The target is a Tudor domain-containing protein from Boreoeutheria.

Target sequence: MDEDMHYNKVEDVVGSHVEDAVTFWAQSINRNKDIMKIGCSLSEVCPHANSVFGNLDPKKIYGGLFSEDKCWYRCKVLKIISDEKCLVRYVDYGNTEILNRSDIVEIPLNLQFSSVAKKYRLWGLQIPSGQEVTQFDQGRTFLGSLIFEKEIKMRIKATYQDGTVIAQAEYGSVDI

Starting nanobody, numbered sequentially along the chain: EVQLVESGGGLVQAGGSLRLSCVASGISSRTGAQAWYRQPPGNERDWVATIRGSSTKYADSVKGRFTVSRDNAKNTLYLQMNSLEPEDTATYYCWDRRYEIWGQGTLVTVSS

In silico complex, binder last:
């Protein structure tokens, strides 16, 4: 049996959402075409799709209308808040929002494939020799500044059962 | 670092036109959605328009007058504003969904 085929591989990613001091969501830059195709497909189908009347399936991917930019994104229901409101996660970006059920719609089976974004948990940072940065004492503010400002390299160390990737961030664009 | 820089604002008479630009730097490619917002003096920031791929969406107050477009080769987002009204006076900001960043804004003043 193959060992984890992703162990020690490096992915170039763009951070999309900070969850806590060591946890964030990011998209591989090699998925850029998928991001565009998903967006185009959702823009065409979601305005005409039906709201979900019945039970929401937490494993199913839906279309959600993001309040910030008024675009449709793929989402999963994390929690039912009330008869009218659900907490969702936008699976291709990682952020969450409380949506009205009228803003959650069914999407076709061909859009049910795995998310573009992955959840990363930092193992550590790797910087050019002669410098060390410890991230854990400075919390979410520093993590946000690291991942939102540039593309970063992530060296994969493990994957949890829930799909969370444990990785070392290799911040190679220090002002040299 | 990723930066968005708006330009093209200025003073224009009602009925006139302006084209705003938003140049992105520090990005290897622009994917996903980009949007324009505006903040009228003393008010909250309002959504104006979004582009994602070939899909565009507009606030009701600007439909038919404003056009959002994008030049991916130049990493530039545009907002063509026609038939301007005094109520369009605001600082205009661009926004990138993927990076969740804002530009610094460009002021548009429409005189009657």
């Amino acid at each position: 049996m193959d060992e984890d085929m992703h162990y020690n591989k490096v992915e170039d990613v763009v951070g999309s959402h900070v969850e806590d001091a060591v946890t964030f969501w990011a998209q591989s830059i090699n998925r850029n075409k998928d991001i565009m195709k998903i967006g185009c497909s959702l823009s065409e189908v979601c305005p005409h799709a039906n709201s979900v009347f019945g039970n929401l399936d937490p494993k199913k991917i839906y279309g959600g209308l993001f309040s910030e930019d008024k675009c449709w994104y793929r989402c999963k229901v994390l929690k039912i808040i009330s008869d009218e409101k659900c907490l969702v996660r936008y699976v291709d970006y990682g952020n969450t929002e409380i949506l009205n059920r009228s803003d959650i719609v069914e999407i076709p089976l061909n859009l049910q494939f795995s998310s573009v974004a992955k959840k990363y948990r930092l193992w550590g940072l790797q910087i050019p020799s002669g410098q060390e940065v410890t991230q854990f004492d400075q919390g979410r503010t520093f993590l946000g500044s690291l991942i939102f400002e540039k593309e970063i390299k992530m060296r994969i160390k493990a994957t949890y059962q829930d799909g969370t990737v444990i990785a070392q961030a290799e911040y190679g664009s220090v002002d040299i | 670092e990723v930066q968005l820089v708006e330009s093209g604002g200025g003073l224009v008479q009602a009925g006139g036109s302006l084209r705003l630009s938003c140049v992105a730097s520090g990005i290897s490619s622009r994917t996903g959605a980009q949007a324009w917002y505006r903040q009228p003096p003393g008010n909250e920031r309002d959504w104006v328009a979004t582009i994602r791929g070939s899909s565009t969406k507009y606030a009701d107050s600007v439909k038919g007058r404003f056009t959002v477009s994008r030049d991916n080769a130049k990493n530039t987002l545009y907002l063509q504003m026609n038939s301007l009204e005094p109520e369009d006076t605001a600082t205009y900001y661009c926004w990138d969904r993927r990076y969740e960043i804002w530009g610094q804004g460009t002021l548009v003043t429409v005189s009657s």

All structures and binding changes here are computed predictions, not measurements.

## Candidate 1: W95H

With W95H in CDR3, the binder is predicted to bind more strongly. Trp95 lies against the target's Glu68 and Asp69, whereas the smaller His95 makes no lasting contact. Elsewhere, the binder's Tyr99 gains a backbone hydrogen bond to target Glu149, and its Arg97 loses one to target Tyr73. Removing bulk beside this acidic loop may let CDR3 settle differently. This becomes the baseline.

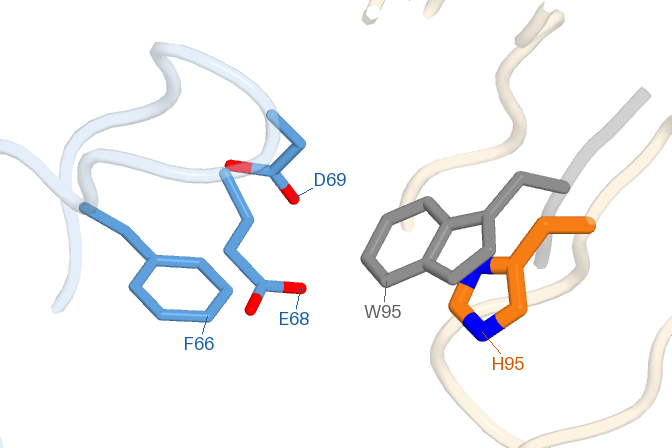
W95H beside target Phe66, Glu68 and Asp69, with the old side chain gray, the new one orange and target residues blue. The close-ups each come from a single predicted structure, whose polar contacts are dashed; the discussion ignores those that don't recur across predictions.

## Candidate 2: R98K, I101F

As long as R98K and I101F are included, the binder is expected to underperform the baseline. In CDR3, Lys98 keeps arginine's hydrogen bonds to target Gln27 and Asn32 but loses the Ser28 backbone and Ile35, plausibly because it is shorter and has fewer donors. Phe101 touches target Glu149 just as isoleucine does, while the binder's Tyr99 loses its bonds to Glu149 and Glu151. Either substitution could be responsible.

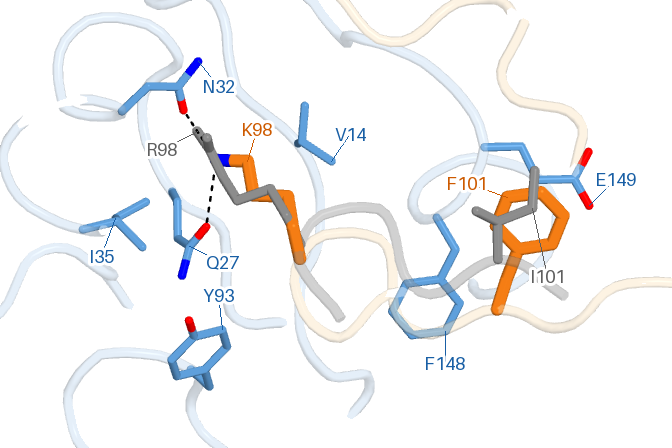
R98K and I101F with target Gln27, Asn32, Ile35 and Glu149.

## Candidate 3: T31V, R52L, Y99Q, I101N

If T31V, R52L, Y99Q and I101N are applied, predicted binding drops sharply. In the baseline, Thr31 (CDR1) rests on the target's helical Asn32 and Met36, Arg52 (CDR2) hydrogen-bonds to its Gly39, Ser43 and Trp72, and Tyr99 and Ile101 (CDR3) meet its Glu149. The variant has no reliable placement, and with all three loops altered, I can't single out a cause.

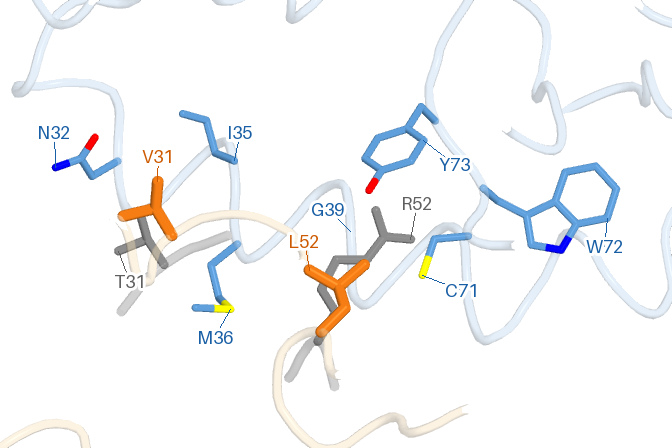
R52L and T31V with target Asn32, Met36, Gly39 and Trp72.

## Candidate 4: T50N

Change: T50N, in CDR2. Predicted hold on the target: much looser. Thr50 hydrogen-bonds to the backbone of target Asp69 and fits against Asp69 and Cys71. Asparagine is also polar, yet no convincing complex forms, suggesting that this spot needs threonine's particular shape and hydroxyl position.

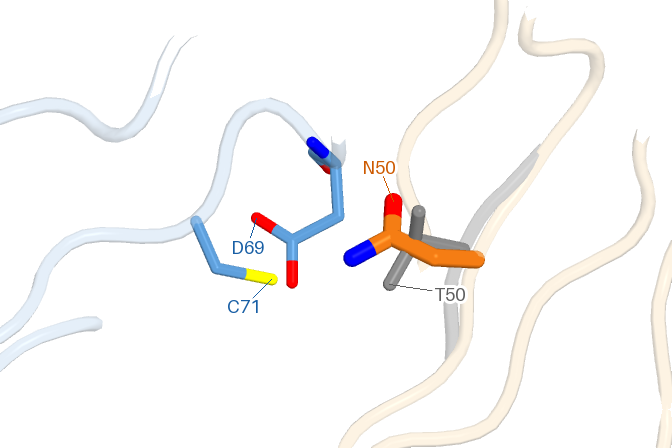
T50N laid onto the earlier pose, beside target Asp69 and Cys71.

## Candidate 5: Y99M, E100S

So here's the deal with the Y99M, E100S variant: its modelled binding is about the same. Met99 retains the contact with target Val14 and the backbone bond to Glu149, giving up tyrosine's Glu149 packing and Glu151 hydrogen bond. Ser100 still touches target Phe148. The backbone pairing may matter more here than the ring does. The baseline stays.

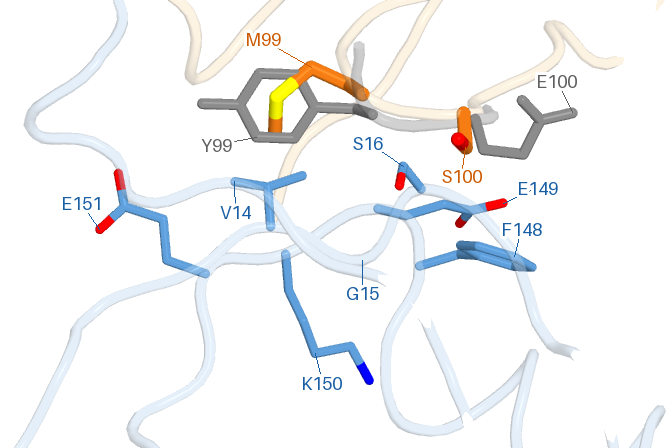
Y99M and E100S with target Val14, Phe148, Glu149 and Glu151.

## Candidate 6: R97S, R98G

Given R97S and R98G, the binder is predicted to bind far less strongly. Arg97 normally sits among the target's Phe66, Tyr73 and Tyr93 and hydrogen-bonds to Asn95, an arrangement suited to cation-pi interactions. Arg98 reaches target Gln27, Ser28, Asn32 and Ile35. Serine and glycine cannot span those distances, which probably explains why no dependable pose emerges.

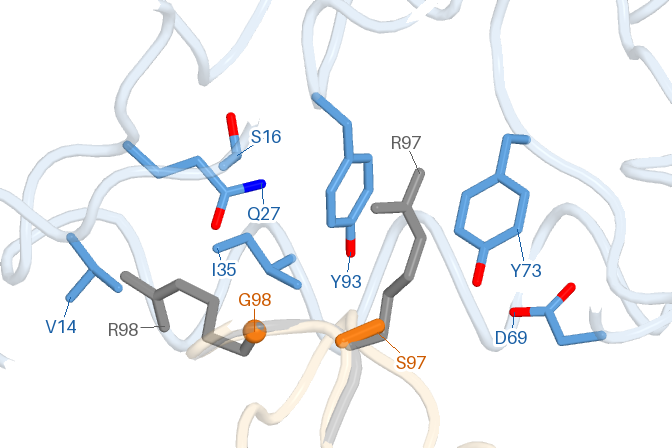
R97S and R98G laid onto the earlier pose, with target Gln27, Ile35, Tyr73 and Tyr93.

## Candidate 7: A33P

With A33P included, the binder is expected to track the baseline closely. Ala33 in CDR1 only grazes target Asp69, Cys71 and Tyr73. Proline's ring fits against the last two, and the binder's Arg52 also picks up Tyr73. The added packing brings no clear benefit, so the baseline is unchanged.

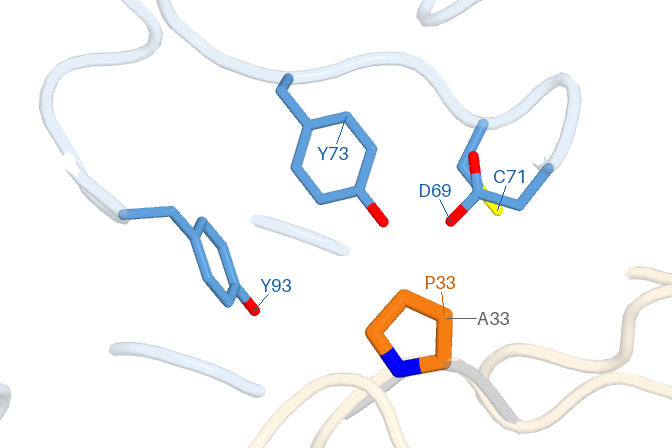
A33P beside target Asp69, Cys71 and Tyr73.

## Candidate 8: T50V, R52I, G53A, R98K

Apply T50V, R52I, G53A and R98K, and computed binding falls steeply. Val50 lacks the hydroxyl for bonding to target Asp69, Ile52 cannot make arginine's side-chain hydrogen bonds, and Ala53 replaces a flexible glycine that has no steady contact. Lys98 shortens a well-connected side chain. No credible pose results. That fits the sensitivity of position 50 but does not isolate it.

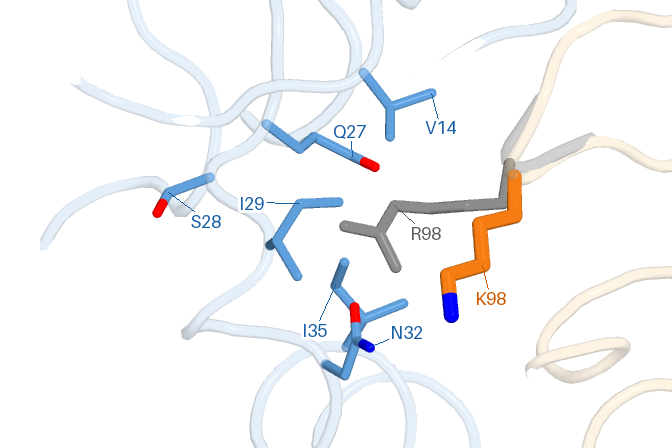
R98K laid onto the earlier pose, with target Gln27, Ser28, Asn32 and Ile35.

## Candidate 9: A33P, R52L

Change: A33P plus R52L. Predicted hold: tighter. Pro33 again lies on target Cys71 and Tyr73. Leu52 drops arginine's hydrogen bonds and Cys71 contact and simply rests on target Gly39, while the binder's Glu1 loses a salt bridge to target Lys150.

Since A33P alone is neutral, leucine makes the difference, at least alongside proline. A helical glycine leaves a shallow surface that may suit a compact nonpolar group, which is also cheaper to bury than a charge. Candidate 3 shows that leucine doesn't help in every combination. Both substitutions join the baseline.

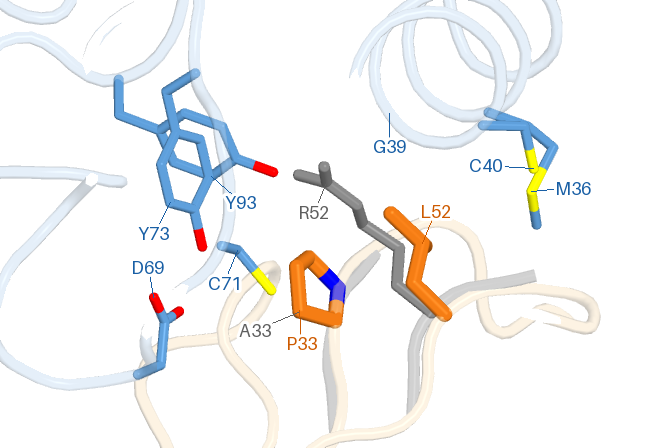
R52L and A33P with target Gly39, Cys71 and Tyr73.

## Candidate 10: K57S, E100Q

The story with K57S and E100Q is much weaker predicted binding. Lys57 in CDR2 lies along target Lys70 and hydrogen-bonds to its backbone, whereas Ser57 holds nothing steadily. The binder docks differently, with Gln100 leaving target Phe148 for the aromatic pocket and Asn95, Arg97's usual site. These contacts belong to another pose, so they aren't additions to the old interface.

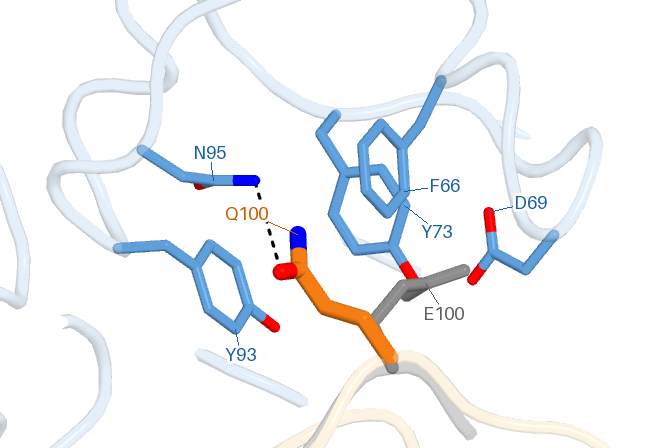
E100Q with target Phe66, Tyr73, Tyr93 and Asn95, the old binder laid onto the new pose.

## Candidate 11: P33S, G53P

If the binder takes P33S and G53P, it is predicted to bind far more weakly. Pro33's packing on target Cys71 and Tyr73 disappears, as does Gly53's faint touch on Cys40. In a changed pose, both new residues meet target Phe148, and Ser33 also meets Glu149. Proline may restrict the CDR2 backbone too much, though the pair isn't separated.

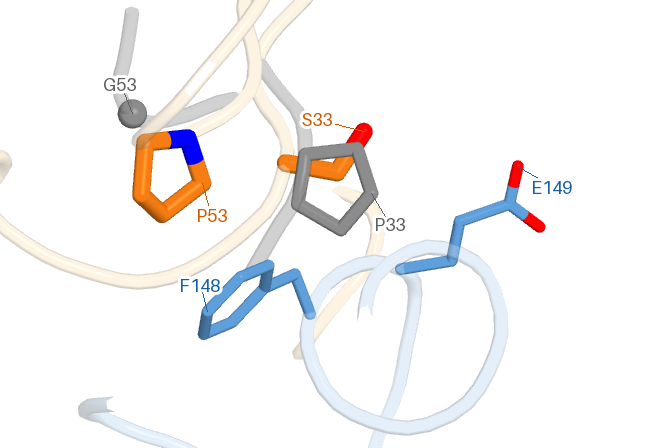
P33S and G53P with target Phe148 and Glu149, the old binder laid onto the new pose.

## Candidate 12: E100M

Carrying E100M, the binder is expected to fall far short of the baseline. The pose shifts, taking position 100 from target Phe148 to Phe66, Tyr73 and Tyr93. On this baseline, a long uncharged side chain may compete with Arg97 for the pocket, as glutamine seems to in candidate 10.

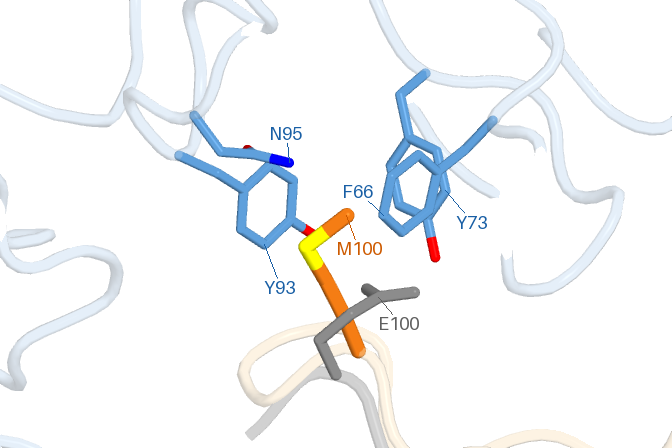
E100M with target Phe66, Tyr73 and Tyr93, the old binder laid onto the new pose.

## Candidate 13: R30F, S54D, E100M, I101V

If R30F, S54D, E100M and I101V are applied, predicted binding goes up. This time Met100 stays on target Phe148, a natural partner for a nonpolar chain, and adds Ser16. Val101 keeps the contact with target Glu149. Phe30 in CDR1 only brushes target Met36, like the arginine it replaces, and the binder's Thr31 loses that residue. Position 54 in CDR2 has no steady contact either way.

Something among the other three substitutions apparently lets methionine work, but the contacts don't reveal what. All four enter the baseline.

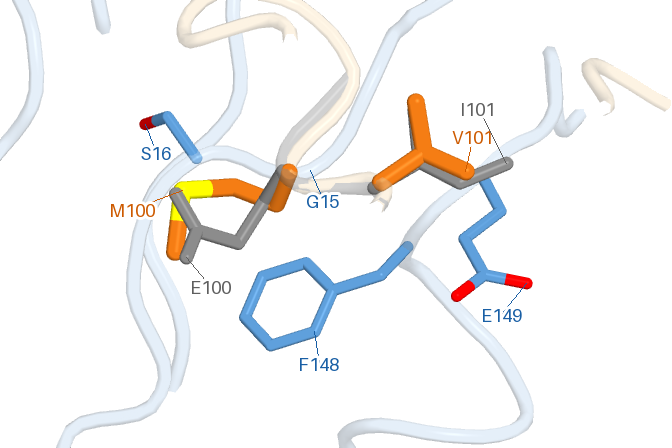
E100M and I101V with target Gly15, Ser16, Phe148 and Glu149.

## Candidate 14: S55T, R97K

Change: S55T and R97K. Modelled hold: much looser. Thr55 in CDR2 turns a glancing contact with target Ser43 into a hydrogen bond. Lys97, however, loses arginine's bonds to target Tyr73 and Asn95 and only skims the tyrosines. Some contacts appear elsewhere, but the binder's Pro33 loses its packing. I suspect charge alone cannot replace arginine's flat guanidinium group, although Thr55 may contribute.

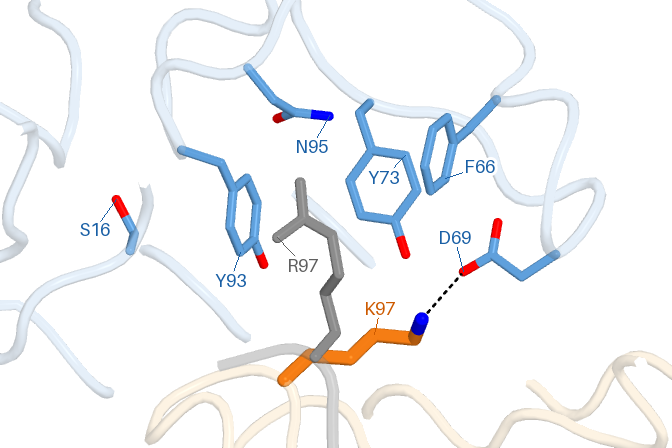
R97K with target Asp69, Tyr73, Tyr93 and Asn95.

## Candidate 15: S55L

Here's the deal with S55L: it is predicted to bind worse. Leucine makes fuller contact with target Ser43 than serine does, but the binder's Pro33 loses target Cys71, and its framework Tyr37 loses the bond to the Glu68 backbone. Both losses also occur in the Thr55 variant, so extra bulk here may nudge the binder out of position.

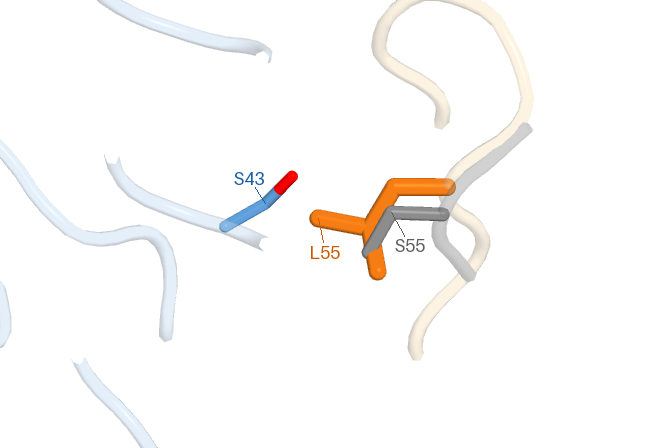
S55L beside target Ser43.

## Candidate 16: R97N, M100Q

As long as R97N and M100Q are present, the binder is expected to trail the baseline badly. Asn97 keeps a hydrogen bond to target Tyr73 but loses Asn95 and the packing on both tyrosines. The binder's Tyr37 again loses its Glu68 backbone bond. Gln100 preserves methionine's contacts, making the shortened residue 97 the likelier cause.

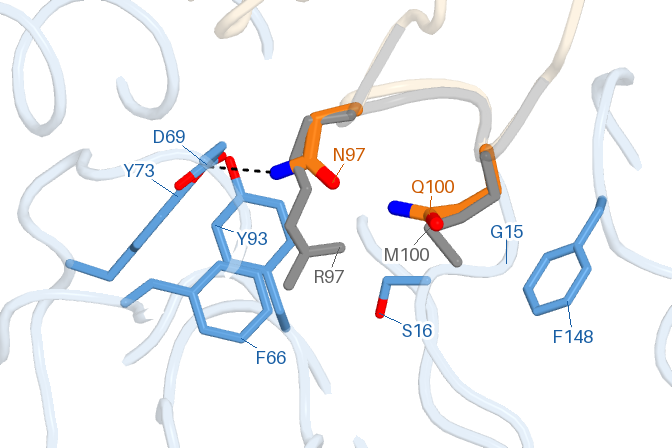
R97N and M100Q with target Ser16, Tyr73, Tyr93 and Phe148.

## Candidate 17: R97D

With R97D applied, computed binding plunges, and no trustworthy pose remains. A short, negative side chain replaces the arginine that engages target Tyr73, Tyr93 and Asn95. Aromatic faces favor cations, and nearby target Asp69 may repel the carboxylate. This single substitution is the clearest evidence for Arg97's importance.

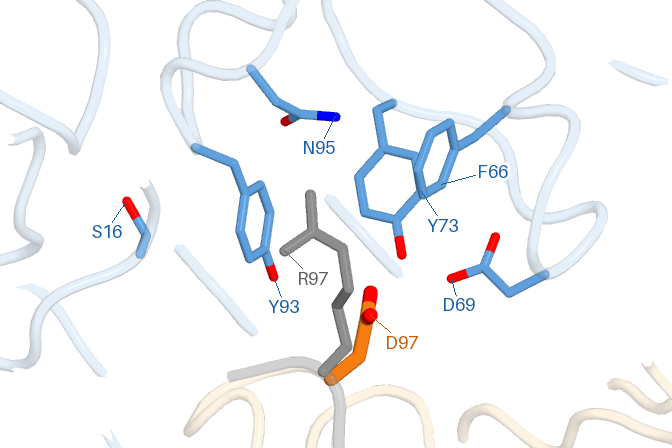
R97D laid onto the earlier pose, with target Asp69, Tyr73, Tyr93 and Asn95.

## What the predictions favor

The best design is candidate 13, carrying R30F, A33P, R52L, S54D, W95H, E100M and I101V. It is predicted to bind far better than the start, with a confidently modelled interface.

Final sequence: EVQLVESGGGLVQAGGSLRLSCVASGISSFTGPQAWYRQPPGNERDWVATILGDSTKYADSVKGRFTVSRDNAKNTLYLQMNSLEPEDTATYYCHDRRYMVWGQGTLVTVSS

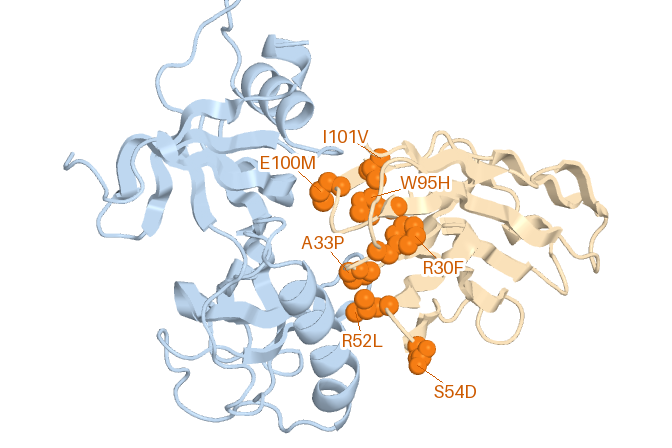
The final complex, with the target pale blue, the binder pale orange and side chains that differ from the start as orange spheres.

The predictions favor arginine at binder position 97, engaging target Tyr73, Tyr93 and Asn95, and probably at 98, reaching Gln27, Asn32 and Ile35. They favor keeping the binder's hydrogen bonds to the target's backbone: Thr50 to Asp69, Tyr37 to Glu68, Lys57 to Lys70 and Tyr99 to Glu149.

Around those anchors, compact side chains fare well: histidine rather than tryptophan at 95, and Leu52 on target Gly39 together with Pro33 on Cys71 and Tyr73. Met100 suits target Ser16 and Phe148, but only with its accompanying substitutions.

Avoid replacing Arg97 or Thr50, enlarging Ser55 or, more tentatively, Gly53, and chasing one new contact at the expense of the overall pose.